Scientist: The target is ribosomal protein S18-alanine N-acetyltransferase from an Actinomycetes bacterium.

Target sequence: MVQAPSGNARSGHIDLVLRTMREDDLPQLLAIEDESFQTPWTVEAFRQELQTPGAWARVAADGEGHLIGYLVCRLLFDVWHVLDLAVSPTYRGCGVARLLLEELLHVAASSGDDVTLEVRPSNAAALALYRGLGFVERGRRPGYYDDTQEDALIITLDIAKWGRA

Starting minibinder: MVRLSDFEGYEILAAYYFWDYDAGEAQWRVYLRDPDGRQLRILSADLEDEFREYAERHETFRSPN

Predicted structure:
């Protein structure tokens, strides 16, 4: 007899905790990083950013401590720079990237800081998310992505225009 | 031209080279901290060679996104 596929109906809701990234998260987040990107960050890159003044690194985790996604950013002068944002392939399309970003946007709005980042032109899903939040292109970095030789788009959100309710 | 000697005692926090759509040219953006801990930002197409080399060593890890 085939065992029932859990036997329980689940709501479409994911219980999430957003919290500060810790050193002991690195094994799980590196697995997500490797599954997400052709040229993933190394553990050394994450450690360096975690030790950098002005850095802010968050994870989304389920109720059992499994990592679902993460955001790494750094406040420089008056602008938050998003350096890495990823969600486990299993949980994509569930709004986790938007949730992580919006947490940052609330922080940025409270101090009047804009938000900026680099993104691949070929990353249509991320571009749709960012453009829907009001990010606009402000520049490019030629040949930024070694793996595909794409330029990076530099996109920036004027925080004064974001969602003040 | 922006010179490294103009910023003796300052710490470079990060630096980026990019085509700036608003300026219509490629520029360096350099974030610095003075000895009192205050941050500032420089935007320049014209860094002295020594300063440019120093800024290049302080580029952040490239985003994988």
């Amino acid at each position: 007899m085939v065992q029932a596929p859990s036997g329980n109906a689940r709501s479409g809701h994911i219980d999430l905790v957003l919290r500060t990234m810790r050193e002991d998260d690195l094994p799980q987040l590196l697995a997500i990083e490797d599954e997400s990107f052709q040229t993933p960050w190394t553990v050394e890159a994450f450690r360096q950013e975690l030790q950098t003044p002005g850095a802010w690194a968050r994870v989304a985790a389920d109720g059992e401590g499994h990592l679902i996604g993460y955001l790494v950013c750094r406040l420089l002068f008056d602008v938050w720079h998003v350096l890495d944002l990823a969600v486990s392939p299993t949980y994509r399309g569930c709004g986790v990237a938007r949730l992580l970003l919006e947490e940052l946007l609330h922080v940025a709005a409270s101090s009047g800081d804009d938000v900026t980042l680099e993104v691949r032109p070929s990353n249509a899903a991320a571009l749709a998310l960012y453009r829907g939040l009001g990010f606009v292109e402000r520049g490019r970095r030629p040949g930024y992505y070694d793996d595909t030789q794409e330029d990076a788009l530099i996109i920036t959100l004027d925080i004064a225009k974001w969602g003040r309710a | 031209m922006v010179r490294l000697s103009d910023f003796e005692g300052y710490e470079i926090l990060a630096a980026y080279y990019f085509w700036d759509y608003d300026a219509g040219e490629a520029q360096w953006r350099v974030y610095l901290r003075d000895p009192d801990g205050r941050q500032l930002r420089i935007l320049s197409a014209d860094l002295e060679d020594e300063f440019r080399e120093y800024a290049e060593r302080h580029e952040t890890f490239r985003s994988p996104n």

All structures and binding effects here are computed predictions, not measurements.

What happens with binder Leu40 to Phe, in the third strand, where the leucine only grazes target Phe77?

Colleague: Predicted affinity is essentially unchanged, so Leu40 stays. The phenylalanine also just brushes Phe77, so its ring probably buries little extra surface.

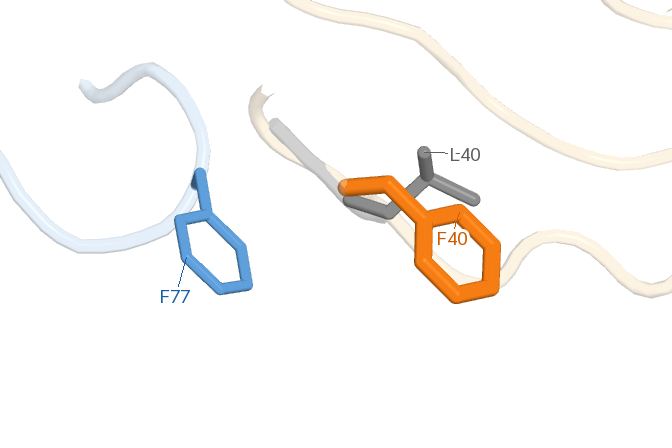
Binder Leu40 to Phe near target Phe77, with the old side chain gray, the new one orange and the target blue. Throughout, dashed lines are the polar contacts of just the one model drawn; the discussion ignores those that don't recur across predictions.

Scientist: What about Leu13 to Met, Ala14 to Gln and Tyr16 to Arg in the first strand? Leu13 and Ala14 touch target Leu76, Leu13's backbone hydrogen-bonds to target Arg74, and Tyr16 rests against target His81 and Arg141.

Colleague: The variant underperforms in silico and is dropped. Met13 has no stable contact, and Gln14 shifts to target Phe77. Arg16 forms a salt bridge with target Glu118 but lies near positive Arg141, and binder Tyr31 loses its hydrogen bond to His81. Repulsion may contribute, though no substitution is isolated.

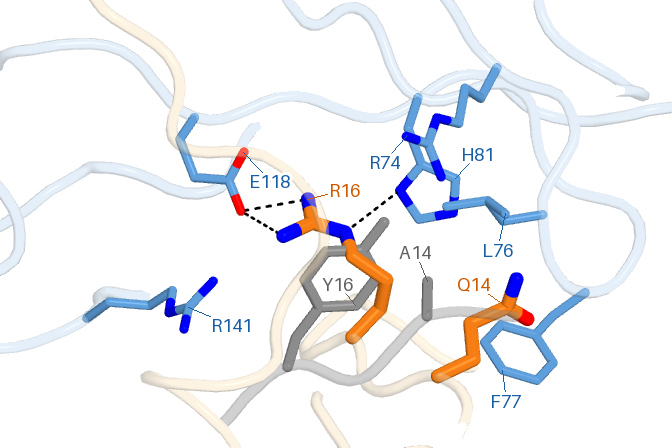
Binder Tyr16 to Arg and Ala14 to Gln, with target Leu76, Phe77, His81, Glu118 and Arg141.

Scientist: And Arg33 to Ala, at a second-strand position with no lasting target contact?

Colleague: Predicted affinity falls sharply, so Arg33 stays. Alanine makes no lasting contact either, so the contacts don't explain this. The arginine might support the binder's own fold.

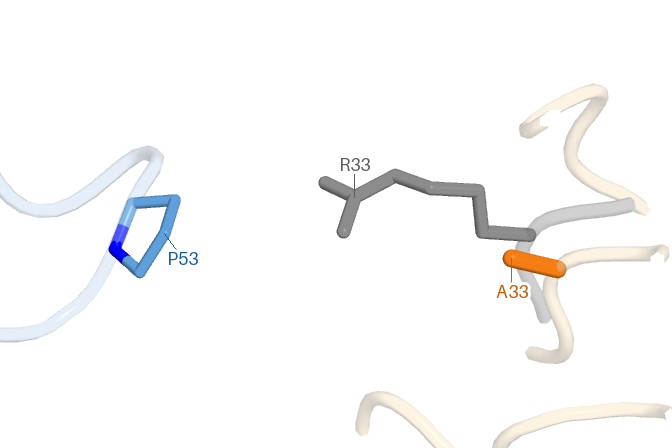
Binder Arg33 to Ala, with target Pro53.

Scientist: Binder loop residue Tyr21 lies along target Glu137 through Arg140, pairing backbones with Arg138. What does Tyr21 to Glu do?

Colleague: It is expected to hurt badly and is discarded. The binder can no longer be placed reliably. That stretch probably suits a flat ring better than a negative charge beside target Glu137.

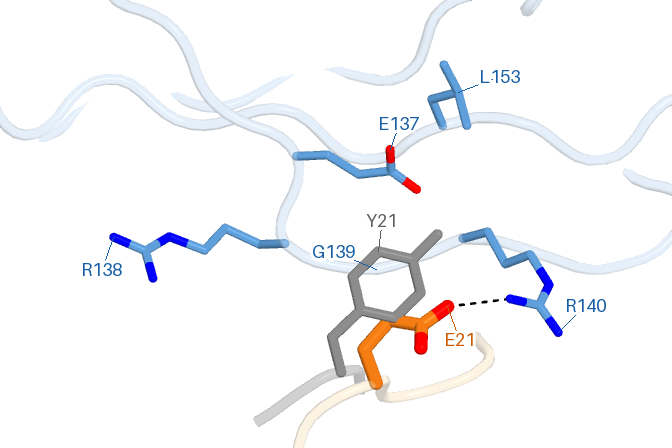
Binder Tyr21 to Glu, with target Glu137 through Arg140.

Scientist: How about Asn65 to Asp? This terminal binder residue touches target Phe37 and hydrogen-bonds to the target backbone at Leu85 and Arg120.

Colleague: The modelled interaction gets weaker, so Asn65 remains. Aspartate gains a salt bridge to Arg120 and a hydrogen bond to target Asn123, but loses the original backbone bonds. Unlike an amide, its side chain cannot donate a hydrogen bond, which may matter at Leu85.

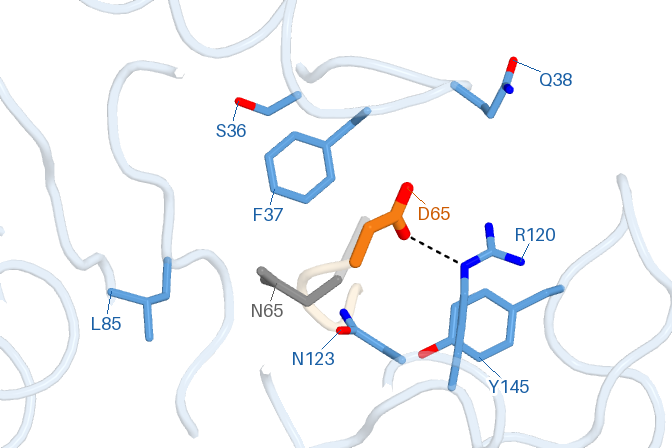
Binder Asn65 to Asp, with target Phe37, Leu85, Arg120 and Asn123.

Scientist: Take Tyr17 to Met, Phe18 to Arg and Glu59 to Asp together. Tyr17's backbone hydrogen-bonds to target Arg141, Phe18 contacts target Arg141 and Ile154, and loop residue Glu59 skims Arg141.

Colleague: This is predicted to weaken binding greatly and is set aside. No dependable bound arrangement emerges. Replacing a ring with a positive charge near Arg141 is a plausible cause, but the substitutions can't be separated.

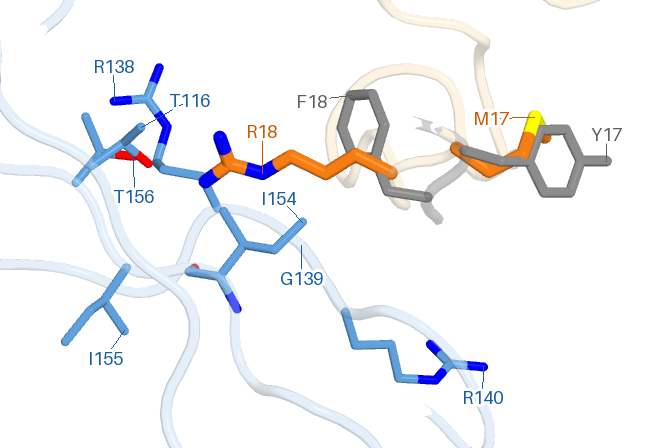
Binder Phe18 to Arg and Tyr17 to Met, overlaid on the earlier pose, with target Arg140 and Ile154.

Scientist: And Gln39 to Met? This third-strand glutamine leans on target Phe77 and hydrogen-bonds to its backbone.

Colleague: Predicted affinity falls, and Gln39 is retained. Methionine touches target Leu76 and Phe77, but that packing apparently cannot make up for the lost hydrogen bond.

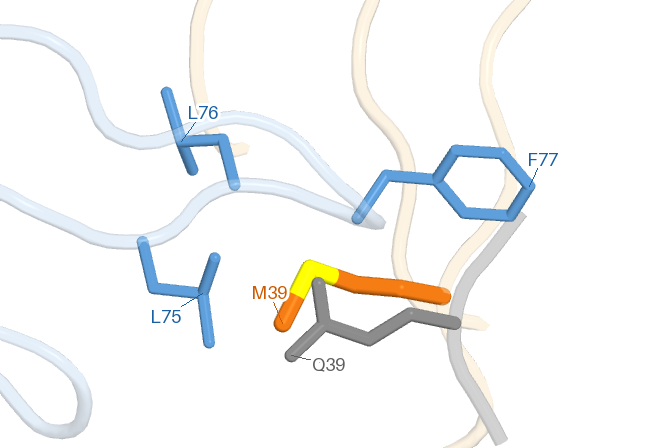
Binder Gln39 to Met, with target Leu75, Leu76 and Phe77.

Scientist: What of Ala15 to Val, Arg62 to Pro and Pro64 to Arg? Ala15 has no stable contact. In the binder's tail, Arg62 hydrogen-bonds to target Trp41 and Tyr144, while Pro64 nestles against target Phe37, Trp41 and Asp84.

Colleague: The combination underperforms in silico and isn't kept. Pro62 loses the Tyr144 bond, and Arg64 reaches target Tyr144 and Asp146 instead of the proline's old partners. Losing that snug packing may outweigh the new Asp146 salt bridge, though the individual effects are unknown.

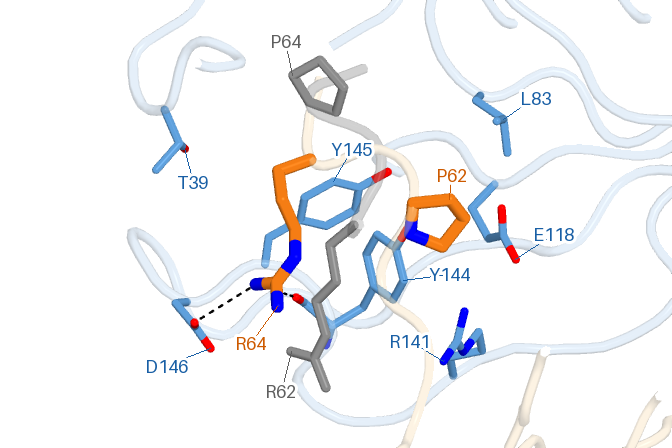
Binder Pro64 to Arg and Arg62 to Pro, with target Leu83, Tyr144 and Asp146.

Scientist: Tail residue Phe61 sits against target Trp41, Ala45 and Gln48. How does Phe61 to Val fare?

Colleague: The modelled interaction holds level, and valine isn't adopted. Of those partners it keeps only Trp41, suggesting the large ring is dispensable.

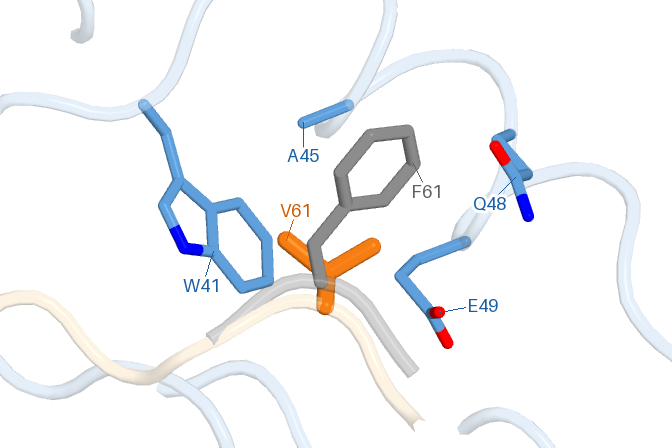
Binder Phe61 to Val, with target Trp41, Ala45 and Gln48.

Scientist: And Phe61 to Leu, starting from those same contacts?

Colleague: Predicted affinity rises, making this the best design so far. Leucine touches target Trp41 and Ala45, while binder Leu13 loses its bond to target Arg74. Leucine may fit more easily than phenylalanine while reaching farther than valine.

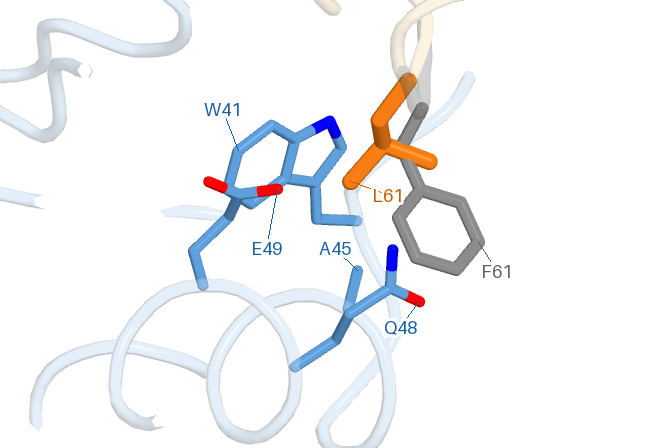
Binder Phe61 to Leu, with target Trp41, Ala45 and Gln48.

Scientist: With Leu61 in place, what about Thr60 to Asp? The threonine hardly reaches target Arg74 and Arg141.

Colleague: It performs about equally in silico, so Thr60 stays. Aspartate forms a salt bridge with Arg141 but approaches target Glu118, so attraction and repulsion may cancel.

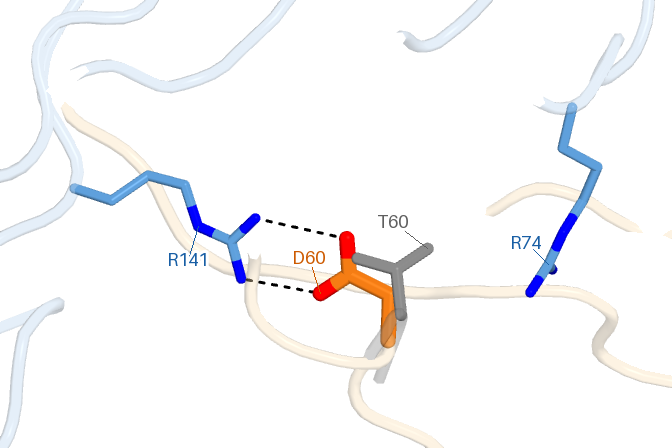
Binder Thr60 to Asp, with target Arg74 and Arg141.

Scientist: What does Gln39 to Met do in this background, where the glutamine still hydrogen-bonds to target Phe77?

Colleague: It is again expected to hurt and is left out. Methionine touches Phe77 without the bond, and binder Tyr31 loses its hold on target His81. This reinforces the inference that the amide matters.

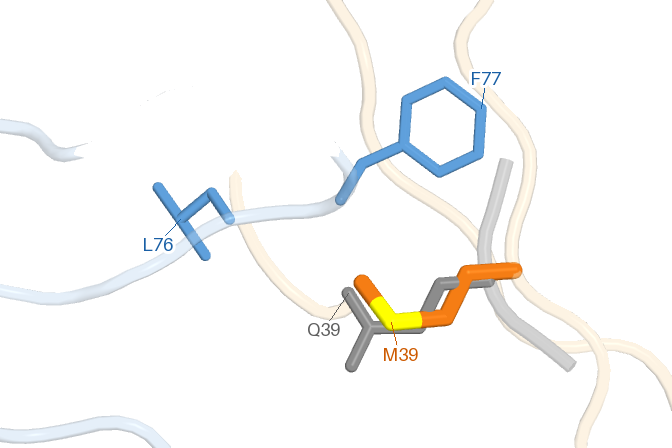
Binder Gln39 to Met, with target Leu76 and Phe77.

Scientist: Consider Tyr21 to Phe, Arg41 to Ser and Leu61 to Pro. Tyr21 lies on its usual stretch, here hydrogen-bonding to target Glu137. Third-strand Arg41 touches target Phe77 and forms a salt bridge with target Asp78, and Leu61 contacts target Trp41 and Ala45.

Colleague: The modelled interaction gets stronger, and all three enter the best design so far. Phe21 loses the Glu137 bond but spans target Glu137 through Arg140, Ser41 merely brushes Phe77, and Pro61 moves to target Arg74. Binder Tyr17 gains a backbone bond to target Arg141. Proline might stiffen the tail usefully, but no single substitution can take the credit.

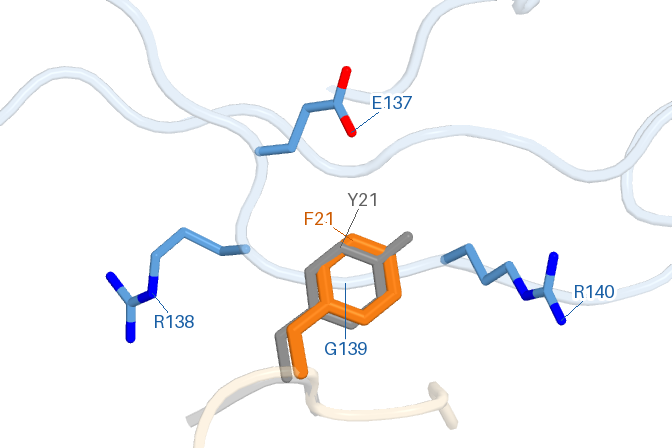
Binder Tyr21 to Phe, with target Glu137 through Arg140.

Scientist: From there, what about Trp19 to Tyr, Phe21 to Tyr and Arg62 to Lys? Trp19 and Phe21 pair backbones with target Arg140 and Arg138, respectively. Arg62 bonds to target Trp41 and Tyr144, near target Arg141.

Colleague: Predicted affinity hardly moves, so none is kept. Those hydrogen bonds persist and Lys62 adds a salt bridge to target Asp146, perhaps offset by lost packing at binder Tyr16 and Pro61.

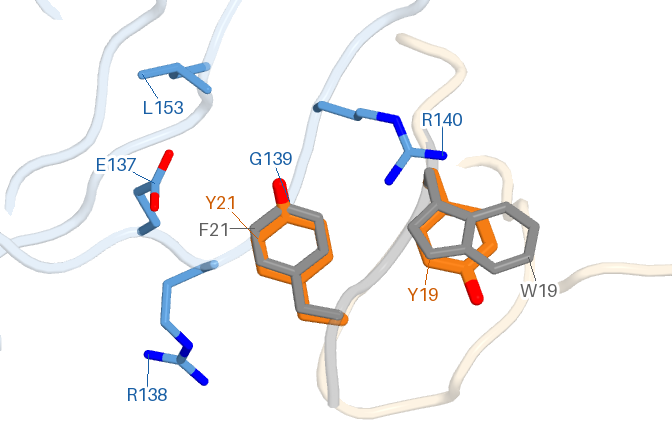
Binder Phe21 to Tyr and Trp19 to Tyr, with target Glu137 through Arg140.

Scientist: And Phe21 to Asp, Glu59 to Gln and Ser63 to Trp? Phe21 covers target Glu137 through Arg140, Glu59 now forms a salt bridge with target Arg141, and Ser63 hydrogen-bonds to target Leu83 and Tyr144.

Colleague: The variant underperforms severely in silico and is dropped. Asp21 keeps its backbone pairing but puts negative charge beside Glu137. Gln59 loses the salt bridge, and Trp63 trades the Leu83 bond for packing. Each could contribute, and the charge clash would fit the earlier result with Glu21.

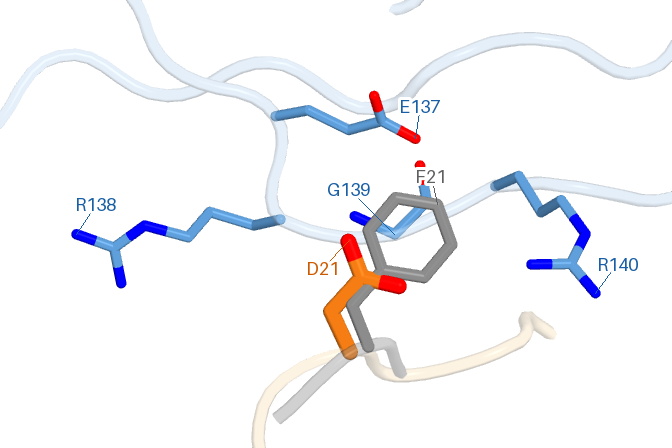
Binder Phe21 to Asp, with target Glu137 through Arg140.

Scientist: What about Trp19 to Tyr alone, where the binder's first strand pairs with target Arg140?

Colleague: It is expected to make little difference, so Trp19 stays. Tyrosine keeps the backbone hydrogen bond, which presumably works with either ring.

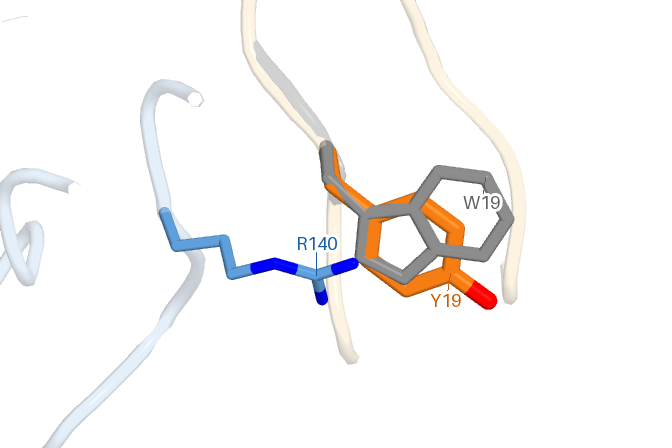
Binder Trp19 to Tyr, with target Arg140.

Scientist: And Phe21 to Tyr alone, against target Glu137 through Arg140?

Colleague: Predicted binding is about the same, and Phe21 remains. Tyrosine covers target Glu137 through Gly139 and keeps the Arg138 pairing. The hydroxyl seems unimportant, suggesting the earlier gain owed more to binder Ser41, Pro61 or both.

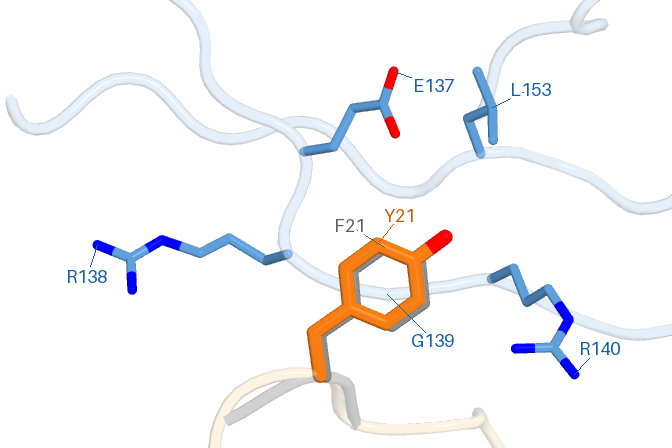
Binder Phe21 to Tyr, with target Glu137 through Arg140 and Leu153.

Scientist: Which design is best overall?

Colleague: The one carrying Tyr21 to Phe, Arg41 to Ser and Phe61 to Pro, the last by way of leucine. It far outperforms the starting design in silico, with a confidently predicted interface.

Final sequence: MVRLSDFEGYEILAAYYFWDFDAGEAQWRVYLRDPDGRQLSILSADLEDEFREYAERHETPRSPN

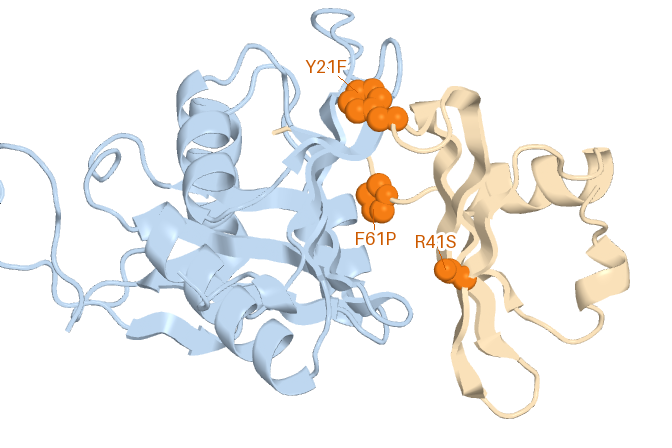
The final complex, with the target pale blue, the binder pale orange and side chains that differ from the start as orange spheres.

Scientist: So what does this target want from a binder?

Colleague: The predictions favor backbone pairing with target Arg138 and Arg140, with Phe or Tyr at binder position 21 and Trp or Tyr at 19. Binder Tyr16, Phe18 and Tyr31 supply aromatic packing, while Gln39 offers an amide to the backbone of target Phe77.

In the binder's tail, they favor Leu over Phe at 61, or Pro alongside Ser41. They also favor keeping Arg or Lys at 62, Ser63 and Asn65 for hydrogen bonds to the target backbone, and Pro64 against target Phe37 and Trp41, although positions 62 through 64 change only in combinations.

They disfavor acidic residues at binder positions 21 and 65, Met at 39, Ala in place of Arg33 and, less certainly, arginines at 16 or 18. Here, a new salt bridge is not expected to help when it costs existing packing or hydrogen bonds.